Scientist: The target is the putative type IV secretion system lipoprotein VirB7 from a Cyclobacteriaceae bacterium: MRKIFLFFMATILLAACSSTQKTTTAKKAPTPEGQWEYSITDTPEGNFSGIMTVSKNGENYTASLNANGNDLPFESFNWNEDEKKATGELYYSGTSVQFQAAMNEDQMEGGLAAMGMVFPFKAMRKK

The starting nanobody, numbered sequentially along its chain, is: QVQLVESGGGLVQAGGSLRLSCAASGRTLSDYNVGWFRQAPGKEREIVGAIGSEDGKTYYADSVRGRVTISRDYAQNTVYLQMNSLKPEDTAVYYCAARRPATLDDSEKWRTKFYWGQGTQVTVSS

The two are predicted to dock like this:
């Protein structure tokens, strides 16, 4: 399984976008479906970034993390509309990794949990 | 802050055993999750296994499962990696690293950093 080793320059934009929060009035019920520029930081193997693709197939979601053409599929990806929260599971190097992220407009923020540690996850929706 | 020093590496024949030590100073290691990592020449660093601070639960990578054991010695402030049935593929520099525990619902703890040792070389000859 190939590791994702790209430096993520878009992380700076996510920080700037969230510096002062006002609730944006949204009439739509957005879903996590689509493509996202993500970053995972502070792992023992460095920072990772790339494209997360979330697809809806019937009533179910599927997702994968991609960088430089290498895919890591989620074993599960679930969306809670009431909490606006995605949860999931993947395997990396033989280790179970739990995923959780809250979606707010075009941003996701959460973490990946493995081995009793949590690694921050952030994403912005790709246009 | 915690400072880590690995020891116990060396040259060993295939099928042999080694015990690596990760000794800590500055802070008690009992408050930290401790991981063992390795990096072979020309390869990316990979996890070998880890031991939790609060529950003592251990995790092992598939490539070493059944051949390694991680344990703590609280009196000596040390975490061990016992490696058995060693293979030439286990040749690498081995590192320990410590980080405070965190959960998905405690985001304040996600910003803690890893504290790394300098590494110890393990060479397994055929």
């Amino acid at each position: 399984m190939r590791k994702i080793f790209l430096f993520f320059m878009a992380t700076i934009l996510l920080a700037a976008c969230s510096s002062t929060q006002k609730t944006t009035t949204a009439k739509k019920a957005p879903t996590p479906e689509g493509q996202w520029e993500y970053s995972i930081t502070d792992t023992p193997e460095g920072n990772f970034s790339g494209i997360m693709t979330v697809s809806k197939n019937g009533e179910n979601y599927t997702a994968s993390l991609n960088a430089n053409g290498n895919d890591l599929p989620f074993e599960s990806f679930n969306w809670n509309e009431d909490e606006k929260k995605a949860t999931g599971e993947l395997y990396y190097s033989g280790t179970s990794v739990q995923f959780q992220a809250a979606m707010n407009e075009d941003q996701m923020e959460g973490g990946l949990a493995a081995m009793g540690m949590v690694f921050p996850f952030k994403a912005m929706r790709k246009k | 802050q915690v400072q880590l020093v690995e020891s116990g590496g060396g040259l060993v024949q295939a099928g042999g055993s080694l015990r690596l030590s990760c000794a800590a100073s500055g802070r008690t290691l009992s408050d930290y999750n401790v991981g063992w990592f390795r990096q072979a020449p020309g390869k990316e660093r990979e996890i070998v296994g880890a031991i939790g601070s609060e529950d003592g639960k251990t995790y092992y990578a598939d490539s070493v499962r059944g051949r390694v054991t991680i344990s703590r010695d609280y009196a000596q402030n040390t975490v061990y990696l016992q490696m058995n049935s060693l293979k030439p593929e286990d040749t690498a520099v081995y590192y320990c690293a410590a980080r405070r525990p965190a959960t998905l619902d405690d985001s304040e703890k996600w910003r803690t950093k890893f504290y790394w040792g300098q590494g110890t070389q393990v060479t397994v000859s055929s």

Colleague: All structures and effects on binding here are inferred by computation, not measured.

Scientist: The first step is T103N/F114Y, in the binder's CDR3. Thr103 grazes the target's Val118, while Phe114 rests against its Thr43, Pro44, Met117 and Phe119. What happens?

Colleague: The pair is predicted to weaken binding. No reliable pose emerges, so contacts cannot explain why. The starting design remains our template, the best so far.

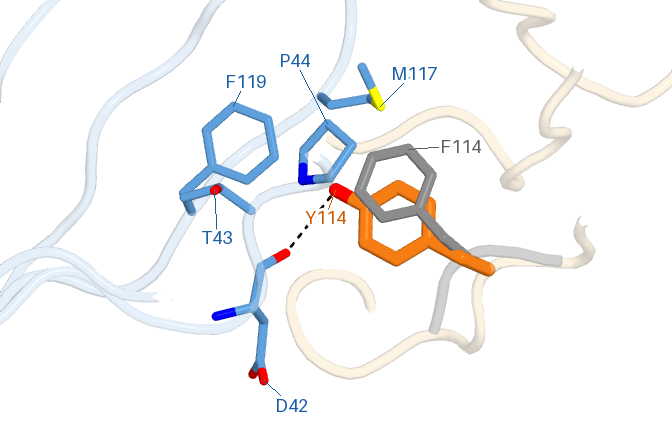
F114Y near target Thr43, Pro44, Met117 and Phe119, with the old side chain gray, the new one orange and target residues blue. Here and below, any dashes link polar atoms that lie close in one sampled model; the text follows the consensus of the predictions, so the two can differ.

Scientist: What about R99W/F114L? In CDR3, Arg99 hydrogen-bonds to the backbone of target Asp42 and, like Phe114, touches target Met117 and Phe119.

Colleague: This is predicted to strengthen binding greatly, and it becomes the template. Trp99 bonds to the backbone of target Met115 and lies against Met117, while Leu114 covers target Pro44 and Met117. Binder Arg111 gains a salt bridge to target Asp42 and binder Leu104 extends its contacts, although binder Asn33 loses its bond to target Gly116. The new pair may fit this nonpolar patch better, but neither swap can be credited alone.

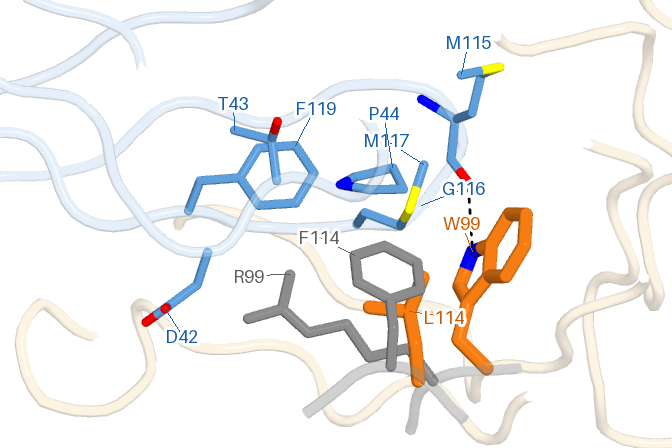
R99W/F114L with target Asp42, Pro44, Met115, Met117 and Phe119.

Scientist: Next is T112L/L114I. Thr112 in CDR3 touches target Met117 and bonds to the backbone of target Val118 through both its own backbone and its hydroxyl. Leu114 sits on target Pro44 and Met117.

Colleague: Binding is predicted to weaken. Leu112 touches target Met117 and Phe119 but makes neither hydrogen bond, Ile114 keeps only Pro44, and binder Arg111 loses its salt bridge. Nonpolar contact probably cannot make up for threonine's bonds.

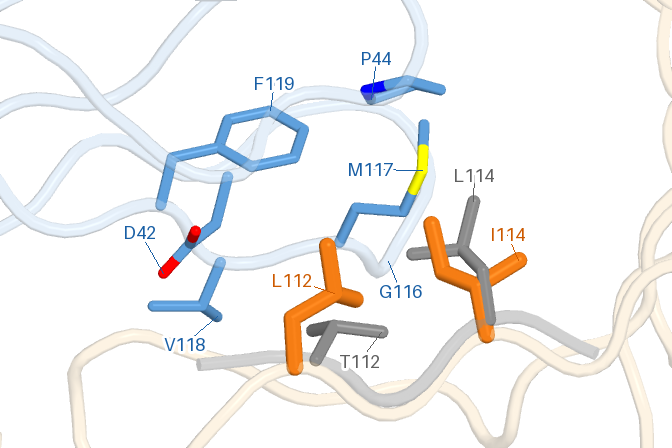
T112L/L114I with target Pro44, Met117, Val118 and Phe119.

Scientist: And K109Y/W110K, also in CDR3? Lys109 only brushes target Val118, and Trp110 lies over target Gly110 and Gly111.

Colleague: These swaps are predicted to strengthen binding, so both join the template. Tyr109 now covers those glycines and hydrogen-bonds to target Gln100, while Lys110 hardly reaches Val118. Elsewhere, binder Asp105 bonds to Gln100, binder Ser107 meets Val118 as binder Ala102 leaves it, and binder Arg111 bonds to the backbone of target Thr41. Glycines leave the backbone exposed, which plausibly suits a flat ring with a polar tip.

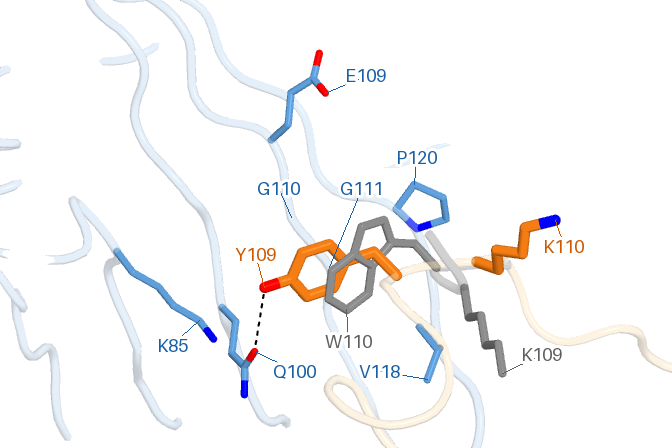
K109Y/W110K with target Gln100, Gly110, Gly111 and Val118.

Scientist: Y109L/K110M changes the same positions, with Tyr109 on target Gln100 and the glycines, and Lys110 just reaching target Val118. How does it fare?

Colleague: It is predicted to weaken binding, so the template stays. Met110 settles against Val118, but Leu109 merely skims target Pro120, and the contacts just gained by binder Asp105, Ser107 and Arg111 disappear. Leucine has neither ring nor hydroxyl, which may be the cost.

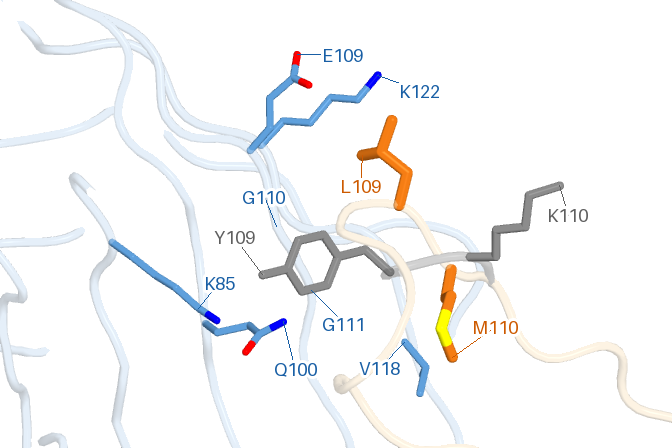
Y109L/K110M with target Gln100, Gly110, Gly111 and Val118.

Scientist: How about K110W/L114Y? Lys110 has little contact beyond a brush with target Val118, and Leu114 rests on target Pro44 and Met117.

Colleague: Weaker binding is predicted. Tyr114 keeps those contacts and adds a bond to the backbone of target Asp42, while Trp110 only skims the surface. Binder Tyr59, Asp105 and Ser107 each lose a contact, suggesting that the added bulk shifts the fit elsewhere.

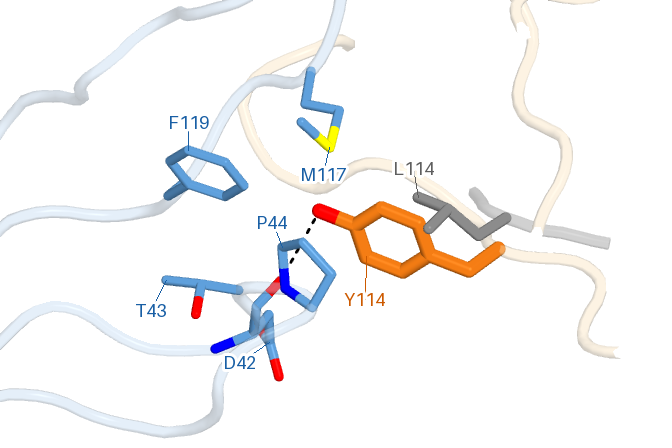
L114Y with target Asp42, Pro44 and Met117.

Scientist: Now P101E/T112M. Pro101 in CDR3 grazes target Gly116, and Thr112 touches target Met117 while bonding to the Val118 backbone.

Colleague: That step is predicted to weaken binding sharply. Glu101 still only grazes Gly116. Met112 touches Met117 and Val118 without the hydrogen bonds, and binder Asn33 and Asp105 lose bonds too. Both threonine's hydroxyl and proline's stiffening of the loop could matter.

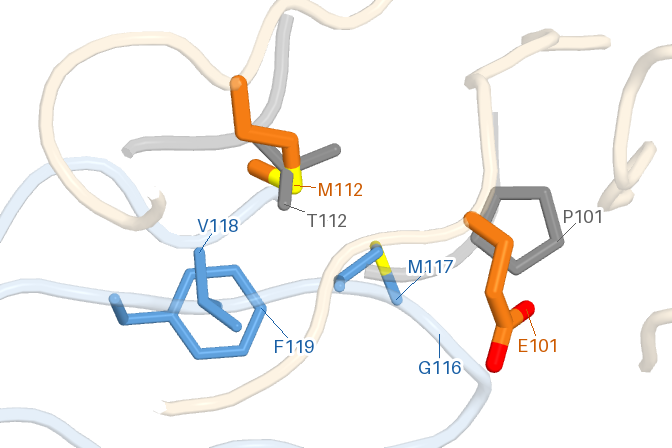
P101E/T112M with target Gly116, Met117, Val118 and Phe119.

Scientist: In T103M/K110L, both old residues, Thr103 and Lys110, make only glancing contact with target Val118. What follows?

Colleague: The swaps are predicted to weaken binding. Both new side chains remain just as peripheral, so their own contacts do not explain it. The effect may be indirect, since binder Tyr109 lets go of target Gln100 and binder Ser107 leaves Val118.

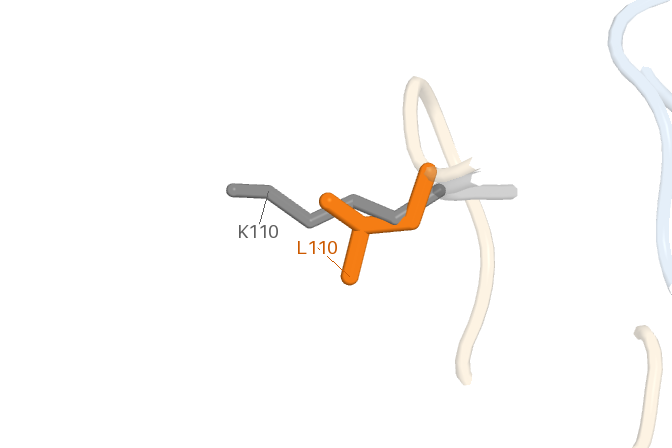
K110L, with the old binder laid onto the new pose and no target residue close enough to draw.

Scientist: Then comes N33T/T112I. In the template, Asn33 of CDR1 bonds to the backbone of target Met115, and Thr112 to that of target Val118.

Colleague: Here binding is predicted to weaken greatly. Thr33 scarcely reaches Met115, Ile112 retains only its contact with target Met117, and binder Tyr59 and Asp105 also lose bonds. Isoleucine branches like threonine but lacks the hydroxyl, so shape alone seems insufficient, though the CDR1 swap may share the blame.

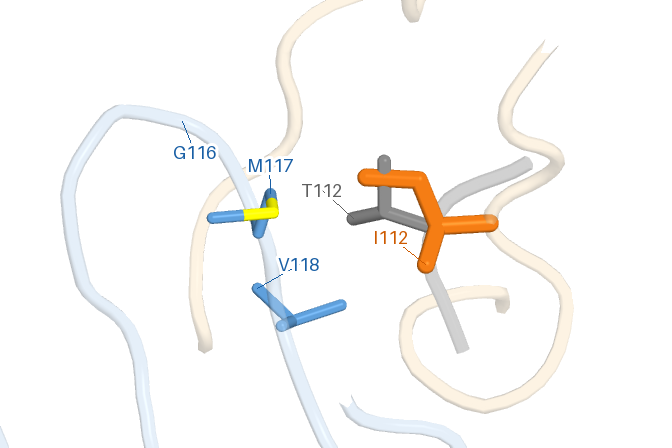
T112I with target Gly116, Met117 and Val118.

Scientist: What does N33P/L114S do? Asn33 holds the backbone of target Met115, and Leu114 lies against target Pro44 and Met117.

Colleague: It is predicted to weaken binding severely, and the pose is too uncertain to read contacts from. On chemistry alone, proline cannot supply asparagine's hydrogen bond, and serine is probably too small and polar for leucine's patch.

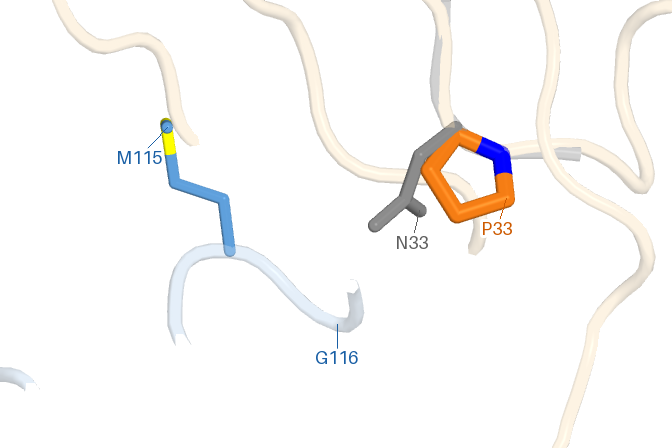
N33P near target Met115 and Gly116, with the variant laid onto the earlier design's pose.

Scientist: Consider K110Y/T112F. Lys110 brushes target Val118, while Thr112 bonds to that residue's backbone and touches target Met117.

Colleague: This pair is predicted to weaken binding. Tyr110 finds no lasting contact, and Phe112 leans on Met117 and Val118 without bonding. Binder Leu104 gains a backbone bond to target Gln100, but binder Asp105 and Tyr109 lose their bonds to it. As with leucine, methionine and isoleucine, a nonpolar residue at binder position 112 appears to undo the backbone pairing.

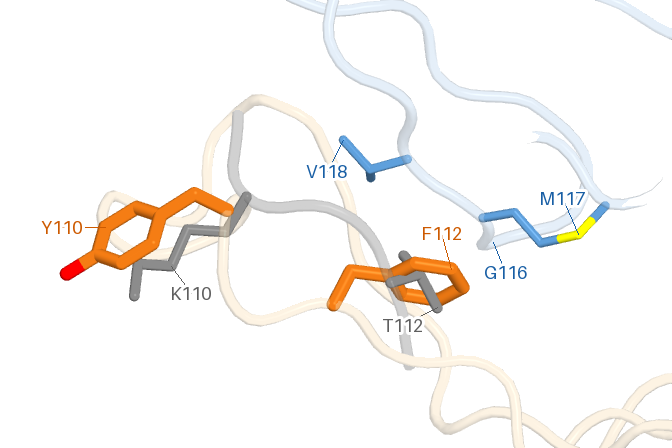
K110Y/T112F with target Gly116, Met117 and Val118.

Scientist: And N33Y/R111I? Asn33 bonds to the backbone of target Met115. Arg111 in CDR3 bonds to the backbone and side chain of target Thr41 and touches target Asp42 and Pro120.

Colleague: The prediction is that binding weakens. Tyr33 lies against target Met115 and Gly116, and Ile111 against Asp42 and Pro120, but neither forms a hydrogen bond. Binder Tyr59 and Asp105 lose bonds as well, so the cost may be spread across the interface.

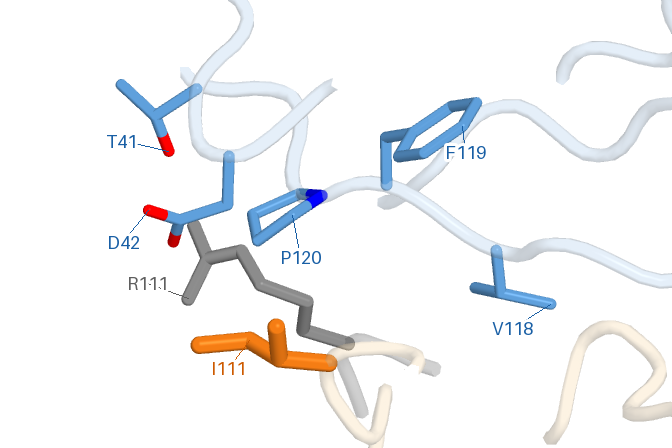
R111I with target Thr41, Asp42 and Pro120.

Scientist: Next, Y59F/R111T. Tyr59 in CDR2 hydrogen-bonds to target Ser93 and touches target Gly94, Thr95 and Met115. Arg111 engages target Thr41, Asp42 and Pro120.

Colleague: Binding is predicted to stay about the same, and the template is kept. Phe59 loses Ser93 but holds the other contacts, while Thr111 hydrogen-bonds to Asp42. Either the bonds to Ser93 and Thr41 contribute little, or the new bond offsets their loss.

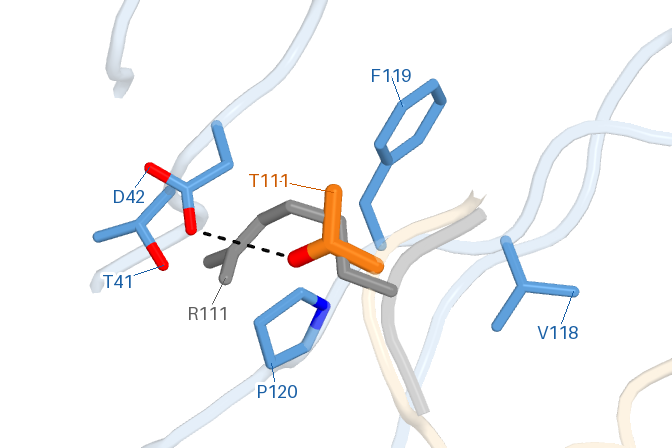
R111T with target Thr41, Asp42 and Pro120.

Scientist: What about L104W/L114F? Leu104 in CDR3 nestles on the target's strands among Gln98, Phe99, Gln100, Gly111, Leu112, Ala113 and Val118. Leu114 touches target Pro44 and Met117.

Colleague: Together they are predicted to weaken binding by a large margin. Phe114 adds contact with target Phe119, but Trp104 loses target Phe99 and Val118, and binder Asp105 and Tyr109 stop bonding to Gln100. Tryptophan may be too bulky to sit there without displacing its neighbors.

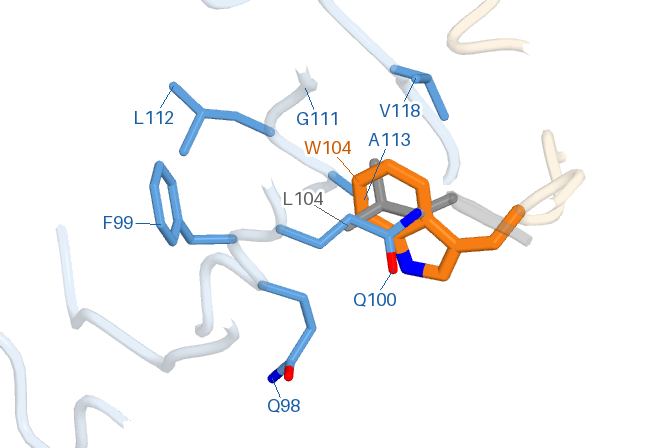
L104W with target Gln98, Phe99, Gln100, Ala113 and Val118.

Scientist: How does L104M/R111K fare? Leu104 occupies that same site on the strands, and Arg111 bonds to target Thr41 beside Asp42 and Pro120.

Colleague: It is predicted to weaken binding. Met104 reaches all of leucine's partners, and Lys111 trades the Thr41 bonds for a salt bridge with Asp42. Binder Asp105 loses its bond to target Gln100. The contacts offer no clear cause, although flexible methionine may fit less snugly.

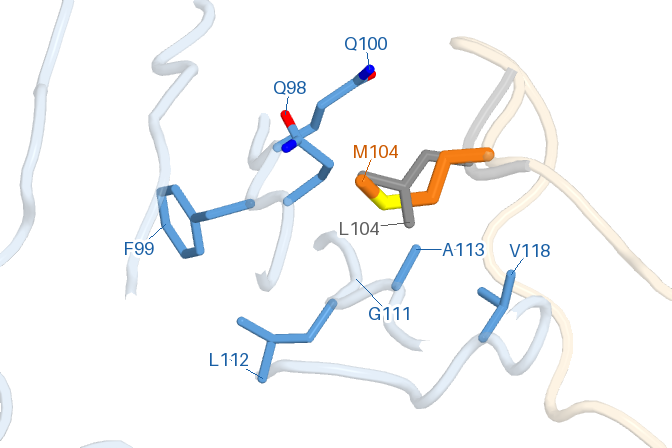
L104M with target Gln98, Phe99, Gln100, Ala113 and Val118.

Scientist: Now R100K/A102G, in CDR3. Arg100 grazes target Gly116, and Ala102 shares a backbone hydrogen bond with it.

Colleague: Much weaker binding is predicted, with no dependable pose to explain it. Glycine could in principle make the same bond, but it may loosen the loop, and arginine may help support the loop's shape.

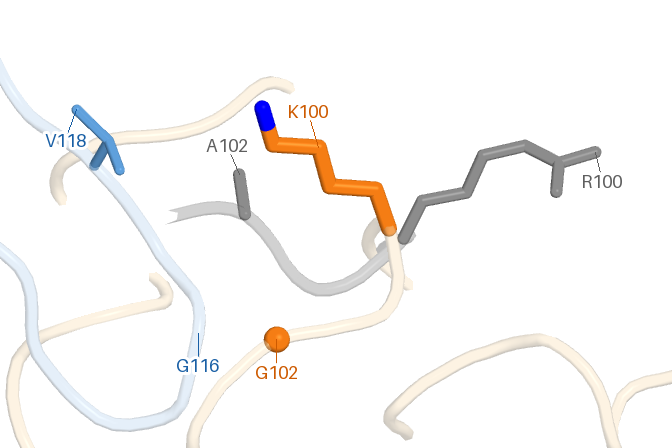
R100K/A102G near target Gly116 and Val118, with the variant laid onto the earlier design's pose.

Scientist: And L104M/Y109H? Leu104 spans the target's strands, including Gln98 and Val118, while Tyr109 bonds to target Gln100 and covers target Gly110 and Gly111.

Colleague: These swaps are predicted to weaken binding. His109 makes no stable contact, and Met104 this time loses Gln98 and Val118. Binder Asp105, Ser107 and Arg111 lose the contacts that arrived with Tyr109, as they do with leucine there, which suggests that tyrosine helps seat the loop.

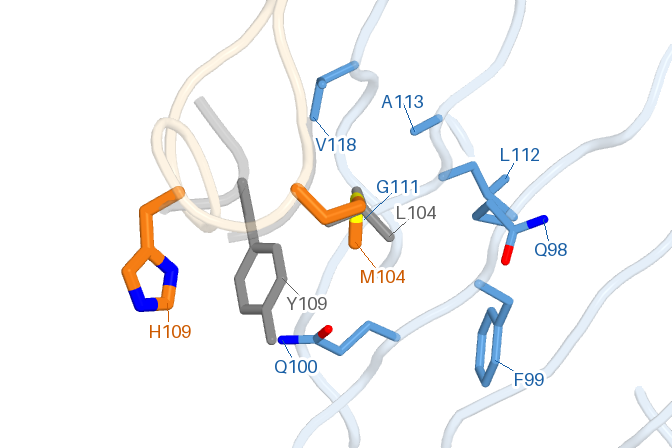
L104M/Y109H with target Gln98, Gln100, Gly111 and Val118.

Scientist: Which design comes out best overall?

Colleague: The template carrying R99W/K109Y/W110K/F114L, which is predicted to bind far more strongly than the start and has a confidently modelled interface: QVQLVESGGGLVQAGGSLRLSCAASGRTLSDYNVGWFRQAPGKEREIVGAIGSEDGKTYYADSVRGRVTISRDYAQNTVYLQMNSLKPEDTAVYYCAAWRPATLDDSEYKRTKLYWGQGTQVTVSS

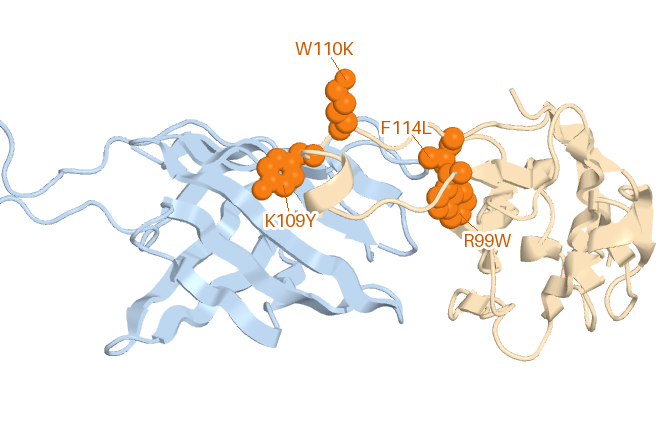
The whole final complex, with the target pale blue, the binder pale orange and side chains that differ from the start as orange spheres.

Scientist: So what does this target want from a binder?

Colleague: The swaps all come in pairs, so preferences at single positions are inferences. The predictions favor a CDR3 with well-sized nonpolar and aromatic side chains: Trp99 by target Met115 and Met117, Leu114 on target Pro44 and Met117, Leu104 on the strands, and Tyr109 over target Gly110 and Gly111. Framework residues Phe37 and Trp116 add contact with Pro44.

They also favor hydrogen bonds to the target's backbone, from binder Asn33 and Trp99 to Met115, Ala102 to Gly116, and Thr112 to Val118, along with bonds from binder Asp105 and Tyr109 to target Gln100. Binder positions 59 and 111 look more tolerant, accepting phenylalanine and threonine together.

On the binder, the predictions argue against nonpolar replacements for Thr112, hydrophobic or aromatic residues in place of the peripheral Lys110, and exchanging Asn33, Tyr109, Leu104 or Leu114. They also favor leaving Arg100 through Thr103 alone, since side chains that hardly meet the target may still hold the loop in shape.